Biochemist: The target is a DUF1993 domain-containing protein from Dikarya. In the starting model, a 74-residue minibinder covers a mostly helical surface edged by strand and loop residues, where aromatic rings sit among acidic and basic side chains. The sequences are these.
Target: MTSLYKQSIPVFTKYLNNLSHLLKMGAAHADEKAIKHDDIINFRLISDMRGLAFHVQSCCNTAVWFADRVGNLPHTPVDDNETTFEDFQARIESTLAYLEGIKPEVLDDKLDKPVVIEAKSGNFKIVGGQAYFSECAMPNFHFHLTTAYCLLRTQGVPVGALDYLKDVFVKE
Starting binder: SSNVDYFLQYGPEERARDRIEYALMLVRKGKLSKKEKKELKKEALEALRELAKAGASQEEVDALRAEIDEVFDS

Structure prediction before any mutation:
């Protein structure tokens, strides 16, 4: 039996730690080059595509909504009001703490359970937890993580593929 | 806000609001040349027209117009 937990929670956890690492590199680069933190944080790739804070918040929200929607857990609203690198780290730490509390049995019987999403434009249904994870949550998470990476990279932060994939490859 | 709402509902109205917000933020940072500020104001007013065309209320459009004028002309 495929474990939805093993596919999801430890992987979100690993990549949230990688996001934290990328953000530490961003702050360190700004300090080294005497760049104001706000100049990196408020930069946008395109004017109608939100900046770094939004993508950090979205990575965190994607992981939490996955757990809550698929696991049928109550959802606690959070304010997306982070404005500093310190705020981003606190947000990631809070999200990691929440994910640490998710048990395999909350998710592992949900592979084929329909997931209903209530939005302003109406209700949407995904056929099951496996589909939600594979087609929505993980792609959306990496969209935002990749965008955060690109925002940092374009500002001169020396991030590379091994920073994005930190801890995926263990050196012998 | 929910990432699903962003993904499913992001359209011309939301894009226009984001363009206006970004323009206002850039002017408030105080780093723009006079030429850059003039060009950016044109872009913000264009986004405001698109917001109105997309169906935003007249109250919101008027409030944003007043904010654009205050920020760019101060």
């Amino acid at each position: 039996m495929t474990s939805l937990y093993k596919q999801s929670i430890p992987v979100f956890t690993k990549y949230l730690n990688n996001l934290s690492h990328l953000l530490k590199m961003g702050a360190a680069h700004a300090d080294e080059k005497a760049i104001k933190h706000d100049d990196i944080i408020n930069f946008r790739l395109i004017s109608d595509m939100r900046g770094l804070a939004f993508h950090v918040q979205s990575c965190c929200n994607t992981a939490v909504w996955f757990a809550d929607r698929v696991g049928n857990l109550p959802h606690t609203p959070v304010d997306d009001n982070e404005t500093t690198f310190e705020d981003f780290q606190a947000r990631i730490e809070s999200t990691l703490a929440y994910l640490e509390g998710i048990k395999p049995e909350v998710l592992d019987d949900k592979l084929d359970k329909p997931v209903v999403i209530e939005a302003k434009s109406g209700n949407f249904k995904i056929v099951g937890g496996q589909a939600y994870f594979s087609e929505c949550a993980m792609p959306n998470f990496h969209f935002h993580l990749t965008t955060a990476y690109c925002l940092l990279r374009t500002q001169g932060v020396p991030v590379g593929a091994l920073d994005y994939l930190k801890d995926v490859f263990v050196k012998e | 806000s929910s990432n699903v709402d962003y993904f499913l509902q992001y359209g011309p109205e939301e894009r226009a609001r984001d363009r206006i917000e970004y323009a206002l933020m850039l002017v408030r940072k105080g780093k723009l040349s006079k030429k850059e500020k003039k060009e950016l104001k044109k872009e913000a007013l264009e986004a405001l027209r698109e917001l109105a065309k997309a169906g935003a209320s007249q109250e919101e459009v008027d409030a944003l117009r007043a904010e654009i004028d205050e920020v760019f002309d101060s």
How far can we trust what follows?

Structural biologist: As far as modelling goes. Both the structures and the effects of each mutation come from computation on the interface, and nothing here was measured. The binder's first loop and helix 1 cover one part of the site, and helix 2 covers another.

Biochemist: Start with Asp18Tyr on helix 2. Asp18 bonds to the target's Arg44 through its own backbone and forms a salt bridge with the target's Arg50. If the variant were made, would it lose grip on the target?

Structural biologist: No, its predicted grip stays about the same, so the starting design remains the best design so far. Tyr18 keeps the backbone bond and touches the target's Asp48 and Arg50. The salt bridge goes, but the larger ring probably makes up for some of it. The pose also shifts, so other contacts change too.

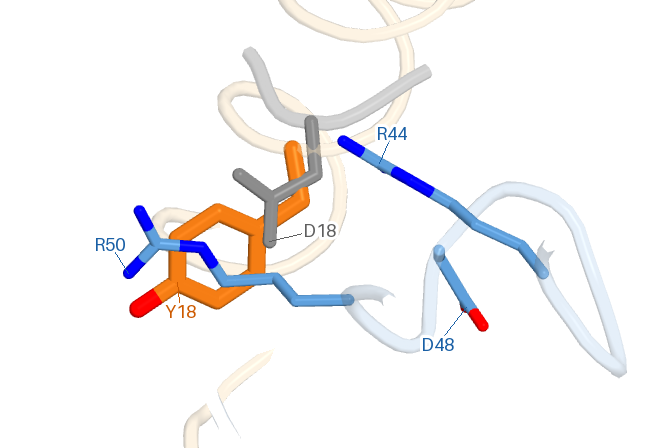
Asp18Tyr beside the target's Arg44, Asp48 and Arg50, with the old side chain in gray, the new one in orange and the target's residues in blue. Here and below, any dashes link polar atoms that lie close in one sampled model; only those that persist from model to model count as bonds in the text.

Biochemist: Next is Tyr22Ala, also on helix 2. Tyr22 rests against the target's Arg44 and Ser47. Would this be considered an affinity-maturing change?

Structural biologist: No, it is predicted to erode affinity, and it is not carried forward. The model gives no reliable pose for the variant, so there are no new contacts to read. The likely reason is size: alanine is far smaller than tyrosine.

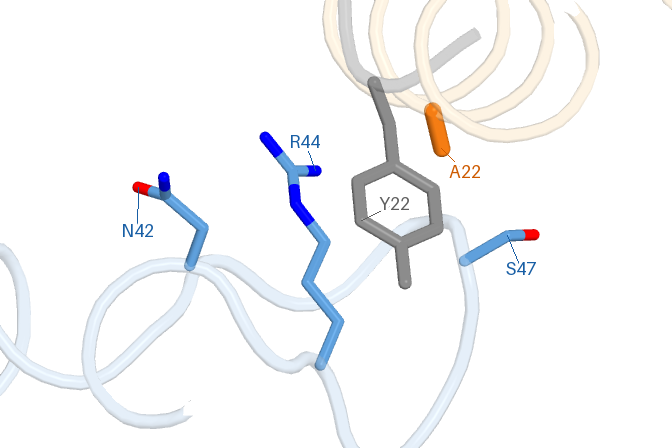
Tyr22Ala, with the target's Asn42, Arg44 and Ser47.

Biochemist: I'm planning to introduce Tyr22Ile at the same spot, against Arg44 and Ser47. It keeps more bulk than alanine. What happens to binding?

Structural biologist: Predicted binding decreases, and the best design so far is unchanged. Again the pose can't be trusted. Isoleucine is greasy but has neither an aromatic ring nor a hydroxyl, which suggests that bulk alone is not enough here.

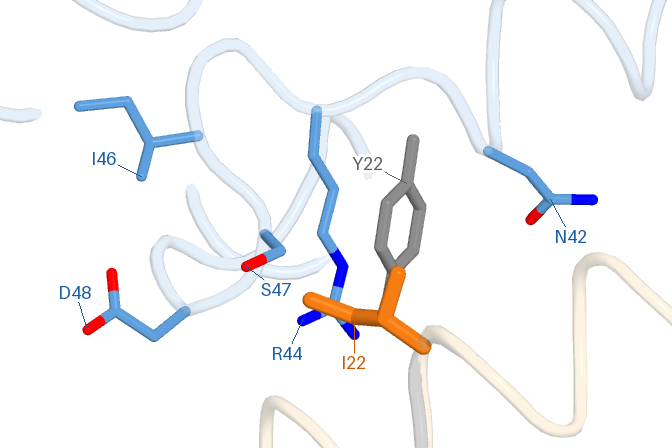
Tyr22Ile laid onto the earlier design's pose, with the target's Asn42, Arg44, Ile46, Ser47 and Asp48.

Biochemist: Now a pair, Ser2Asn and Gln9Asp. Ser2, in the first loop, touches the target's Trp65 and bonds to Arg69. Gln9, on helix 1, lies against Lys120 and Ser121. Could you say whether the pair is favourable for binding the target?

Structural biologist: Yes, it is predicted to be favourable, and both mutations are carried forward. Asp9 now hydrogen-bonds to Ser121 and to the backbone of Lys120 and Ser121, while Asn2 makes only faint contact with Asn61 and Asp80. An acid near Lys120 makes sense by charge, but the two mutations came together, so neither can claim the gain.

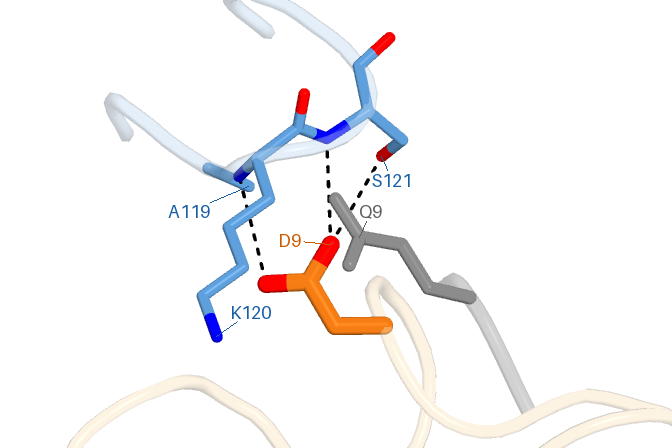
Gln9Asp, with the target's Ala119, Lys120 and Ser121.

Biochemist: Another pair, Phe7Met and Tyr22Ser. Phe7, on helix 1, touches the target's Asn140 and Phe143, and Tyr22 still sits on Arg44 and Ser47. Is this a gain-of-affinity combination?

Structural biologist: No, it is predicted to reduce affinity, and neither mutation is kept. The model is too uncertain to show contacts for either residue. Serine is another small replacement for Tyr22, which may matter, but the effect of Phe7Met can't be separated from it.

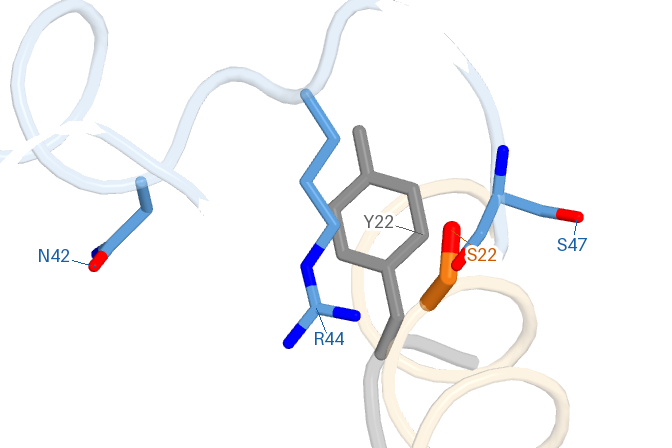
Tyr22Ser, with the target's Asn42, Arg44 and Ser47.

Biochemist: Take Asn3Asp in the first loop. Asn3 hydrogen-bonds to the backbone of the target's Val78. If that variant were made, would it lose grip on the target?

Structural biologist: No, its grip is predicted to tighten, and Asn3Asp joins the best design so far. Asp3 forms a salt bridge with the target's Arg69 and lies against Asn61 and Trp65. This is a single mutation, so the gain belongs to it, and the new pairing of opposite charges is the likely reason.

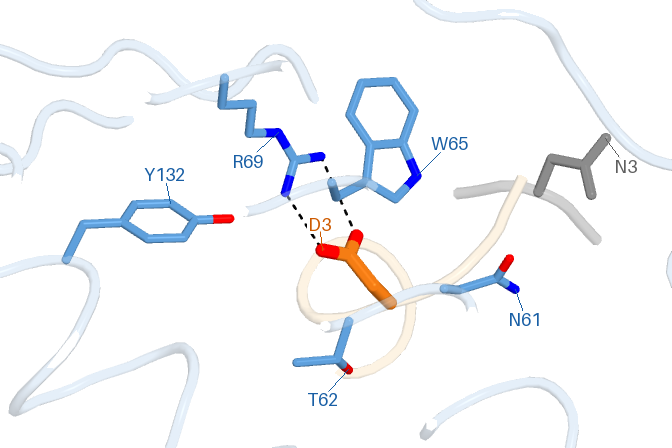
Asn3Asp, the old binder laid onto the new pose, with the target's Asn61, Thr62, Trp65, Arg69 and Tyr132.

Biochemist: Three at once: Ser1Gln, Asn2Leu and Tyr22Gln. Ser1 and Asn2 graze Asn61 and Asp80, with Ser1 also near Trp65, and Tyr22 holds its place on Arg44 and Ser47. Would this be considered an affinity-maturing change?

Structural biologist: No, it is predicted to erode affinity badly, and none of the three is kept. No dependable pose emerges. Glutamine lacks tyrosine's ring, which may contribute, but the loop mutations could be to blame as well.

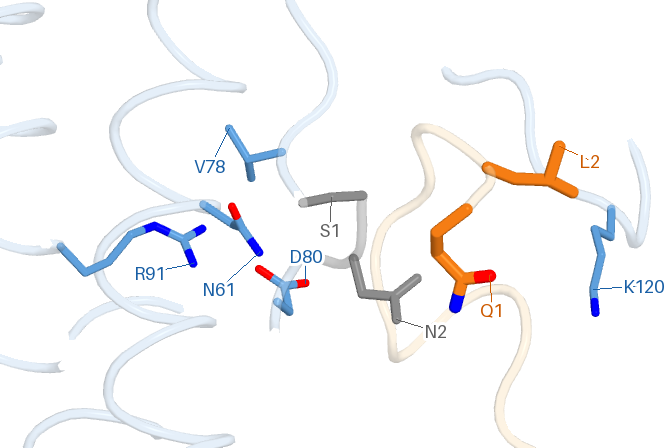
Ser1Gln and Asn2Leu laid onto the earlier design's pose, with the target's Asn61, Val78, Asp80, Arg91 and Lys120.

Biochemist: I'm planning to introduce Asp3Glu, Arg19Lys and Tyr22Arg. Asp3 has its salt bridge with Arg69, Arg19 on helix 2 touches Ser47 and Asp48, and Tyr22 touches Arg44 and Ser47. What happens to binding?

Structural biologist: Predicted binding falls sharply, and the best design so far stands. The contacts can't be read with confidence. Arginine at 22 would put a positive charge near the target's Arg44, a plausible problem, though the trio hides each mutation's share.

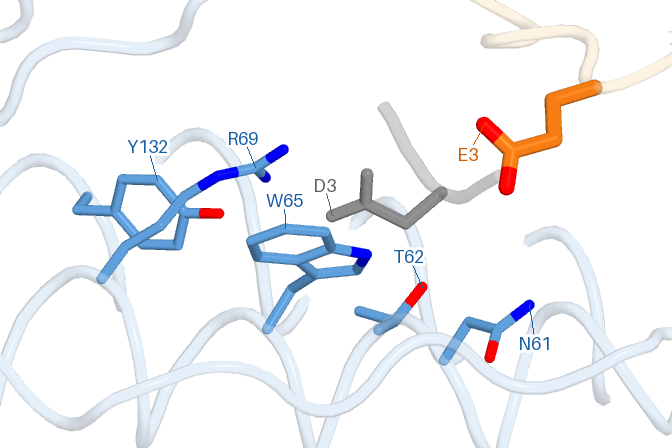
Asp3Glu laid onto the earlier design's pose, with the target's Asn61, Thr62, Trp65, Arg69 and Tyr132.

Biochemist: Back to position 18, with Asp18Ser alone. Asp18 still has its backbone bond to Arg44 and its salt bridge with Arg50. Could you say whether this is favourable for binding the target?

Structural biologist: No, it is predicted to be unfavourable, so Asp18 stays. Ser18 keeps the backbone bond and adds a side-chain one to Arg44, but loses Arg50 altogether. Serine has no charge to pair with Arg50, and it lacks the size that let Tyr18 still touch it.

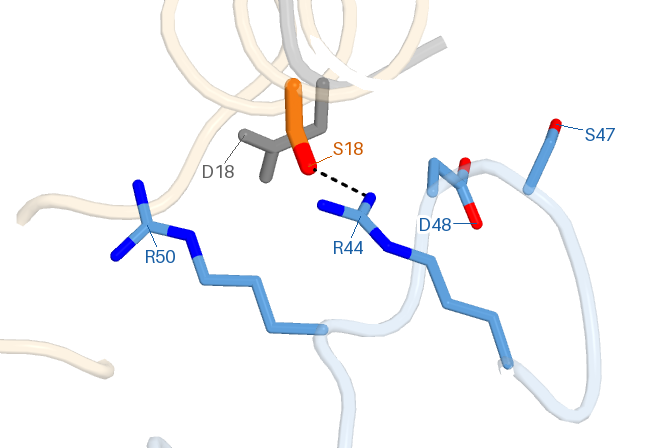
Asp18Ser, with the target's Arg44, Ser47, Asp48 and Arg50.

Biochemist: Now Val4Glu in the first loop. Val4 touches the target's Ile117, Cys136 and Asn140. Is it a gain-of-affinity substitution?

Structural biologist: No, it is predicted to reduce affinity, and Val4 remains. Glu4 leaves those three residues and lies against Trp65 instead, while neighbouring Asp3 loses its salt bridge with Arg69. A charged side chain is probably a poor substitute for a nonpolar one beside Ile117.

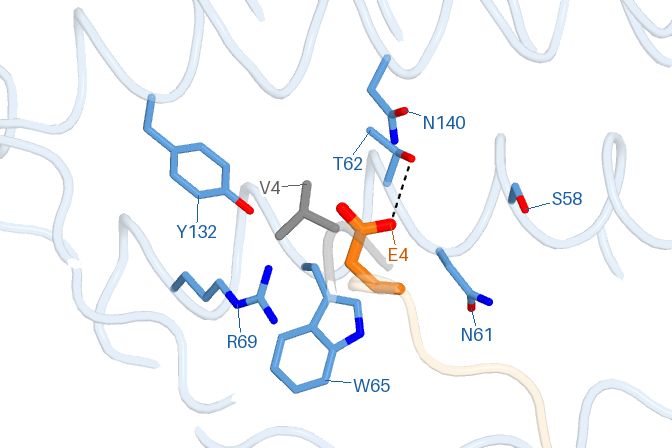
Val4Glu, the old binder laid onto the new pose, with the target's Ser58, Asn61, Thr62, Trp65, Arg69, Tyr132 and Asn140.

Biochemist: Consider Met25Tyr on helix 2, where Met25 touches only the target's Asn42. If the variant were made, would it lose grip on the target?

Structural biologist: No, its grip is predicted to tighten, and Met25Tyr is carried forward. Tyr25 touches the same Asn42, and Phe7 even loses its contact with Asn140, so the contact list doesn't explain the gain. Tyrosine's larger, partly polar ring may simply suit this spot better.

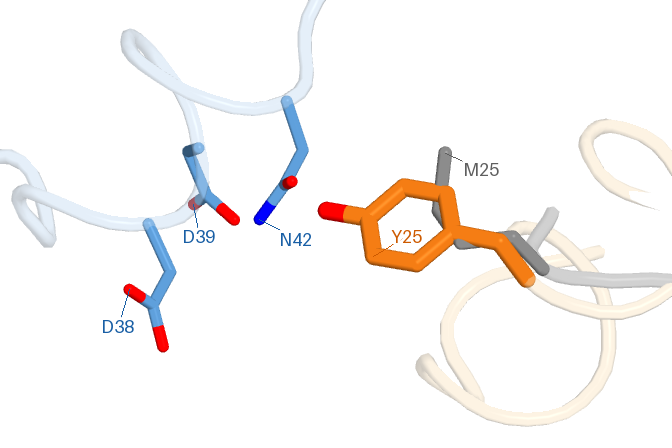
Met25Tyr, with the target's Asp38, Asp39 and Asn42.

Biochemist: Another trio: Asn2Asp, Arg15His and Asp18Ser. Asn2 now touches Phe54 and bonds to Asp80, Arg15 on helix 2 lies against Asp48, and Asp18 pairs with Arg50. Would this be considered an affinity-maturing change?

Structural biologist: No, it is predicted to erode affinity severely, and all three are dropped. The pose is unreliable. Asp18Ser was already unfavourable alone, and Asn2Asp would put an acid near the target's Asp80, but how the damage divides is unknown.

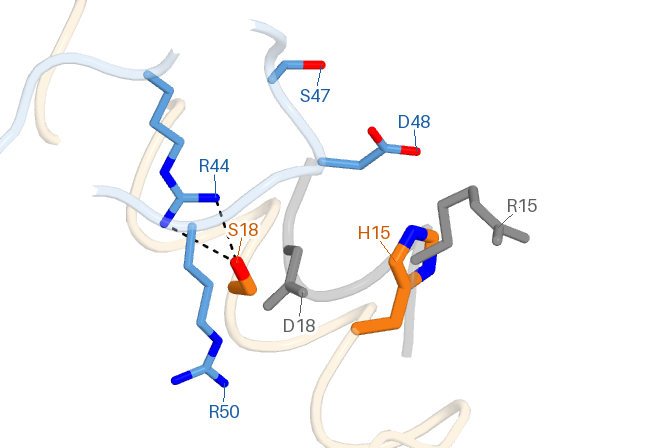
Arg15His and Asp18Ser, with the target's Arg44, Ser47, Asp48 and Arg50.

Biochemist: I'm planning to introduce Tyr10Phe, just after helix 1. Tyr10 hydrogen-bonds to the backbone of the target's Asp48. What happens to binding?

Structural biologist: Predicted binding decreases, so Tyr10 stays. Phe10 only grazes Asp48 and Arg50, and the hydrogen bond is gone. Phenylalanine is tyrosine without the hydroxyl, so losing that group is the likely cause.

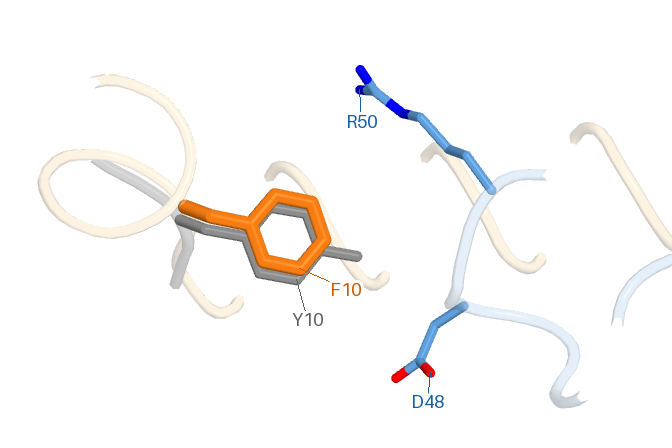
Tyr10Phe, with the target's Asp48 and Arg50.

Biochemist: Next, Leu8Ile, Arg19His and Tyr22Val. Leu8, on helix 1, touches Ala119 and Phe124, Arg19 touches Ser47 and Asp48, and Tyr22 touches Arg44 and Ser47. Could you say whether the set is favourable for binding the target?

Structural biologist: No, it is predicted to be strongly unfavourable, and nothing is carried forward. The modelled interface is not trustworthy enough to describe. Valine at 22 again removes the ring, a likely contributor, but the other two can't be cleared.

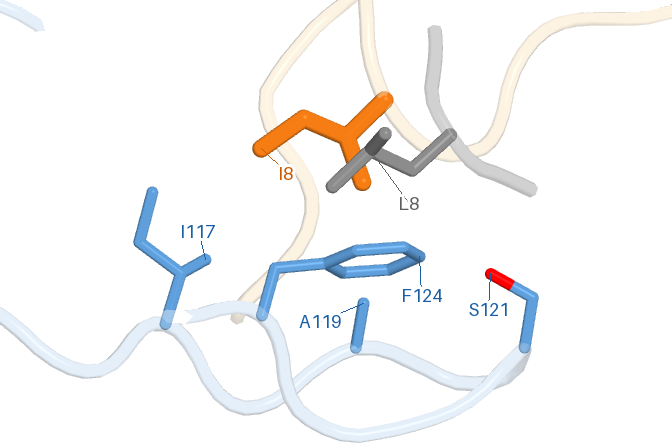
Leu8Ile, with the target's Ile117, Ala119, Ser121 and Phe124.

Biochemist: Three more: Phe7Ile, Asp9Glu and Arg19Lys. Phe7 touches Phe143 and His144, Asp9 bonds to Ser121 and the backbone of Lys120 and Ser121, and Arg19 touches Ser47 and Asp48. Is this a gain-of-affinity combination?

Structural biologist: Yes, affinity is predicted to improve, and all three join the best design so far. Glu9 keeps every bond Asp9 made, Lys19 keeps its contacts and its positive charge near Asp48, and Ile7 barely reaches Asn140. In the loop, Ser1 gains backbone bonds to Trp65 and Asp80, and Asn2 bonds to Arg69. The credit can't be divided.

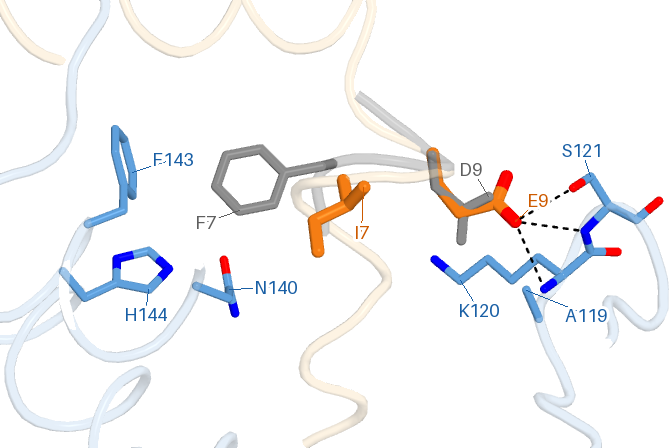
Phe7Ile and Asp9Glu, with the target's Ala119, Lys120, Ser121, Asn140, Phe143 and His144.

Biochemist: Tyr22Asn, then, alone. Tyr22 still touches Arg44 and Ser47. If the variant were made, would it lose grip on the target?

Structural biologist: Yes, its grip is predicted to loosen, and Tyr22 stays. Asn22 touches the same two residues, so the contacts don't explain the loss. The missing aromatic ring is a reasonable guess.

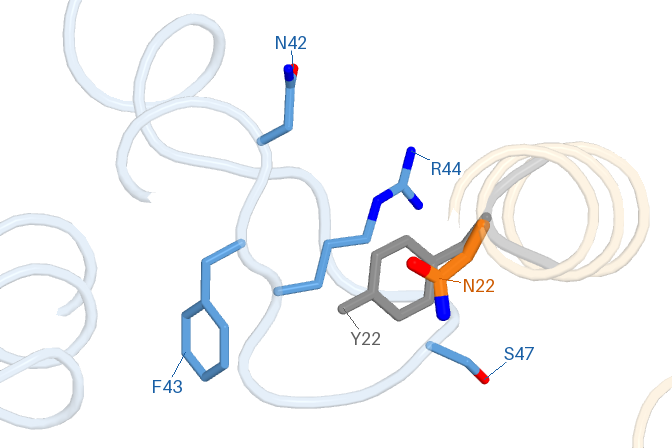
Tyr22Asn, with the target's Asn42, Phe43, Arg44 and Ser47.

Biochemist: And Asp3Glu, Leu8Ala and Asp18Tyr together? Asp3 touches Asn61, Thr62 and Trp65 and pairs with Arg69, Leu8 touches Phe124, and Asp18 pairs with Arg50. Would this be considered an affinity-maturing change?

Structural biologist: No, it is predicted to erode affinity heavily, and none is kept. Glu3 holds only Trp65, Ala8 has no steady contact, and Tyr18 still touches Asp48 and Arg50. The pose shifts, and the loop loses the bonds from Ser1 and Asn2. Alanine is probably too small to replace Leu8, but the mutations can't be separated.

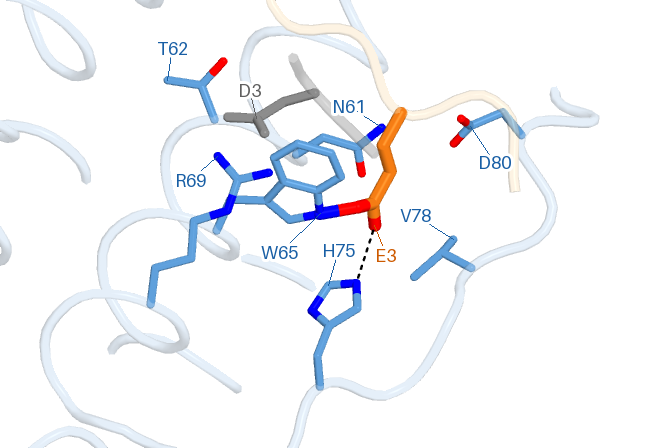
Asp3Glu, with the target's Asn61, Thr62, Trp65, Arg69, His75, Val78 and Asp80.

Biochemist: So which candidate finishes as the overall best?

Structural biologist: The one carrying Ser2Asn, Asn3Asp, Phe7Ile, Gln9Glu, Arg19Lys and Met25Tyr relative to the start. It is predicted to bind far better than the starting design.
Final binder: SNDVDYILEYGPEERARDKIEYALYLVRKGKLSKKEKKELKKEALEALRELAKAGASQEEVDALRAEIDEVFDS

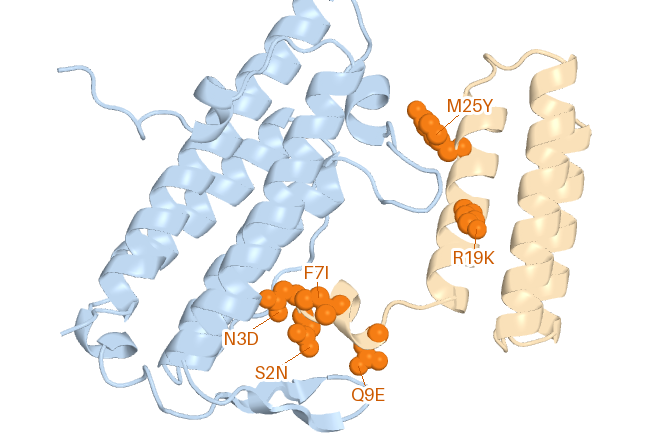
The whole final complex, with the target in pale blue, the binder in pale orange and the side chains that differ from the start as orange spheres.

Biochemist: What does this target want from a binder?

Structural biologist: The predictions favor tyrosine at 22 most clearly. Seven replacements, large and small, all appear in weaker candidates, and three of them were tested alone. They also favor an acid at 3 to pair with Arg69, specifically aspartate, since glutamate appears only in failing groups. At 10, tyrosine needs its hydroxyl, and at 25 tyrosine beats methionine.

Biochemist: And the less certain positions?

Structural biologist: At 18, aspartate pairs with Arg50. Tyrosine alone matches it, but serine is worse. Position 4 favors nonpolar valine over glutamate. An acid at 9, near Lys120 and Ser121, looks good, though it always arrived with other mutations. So did Asn2, Ile7 and Lys19, which are best read as compatible rather than proven. Leucine at 8 is worth keeping, since isoleucine and alanine appear only in failing groups. Above all, avoid stripping the ring from 22, the hydroxyl from 10 or the acid that faces Arg69.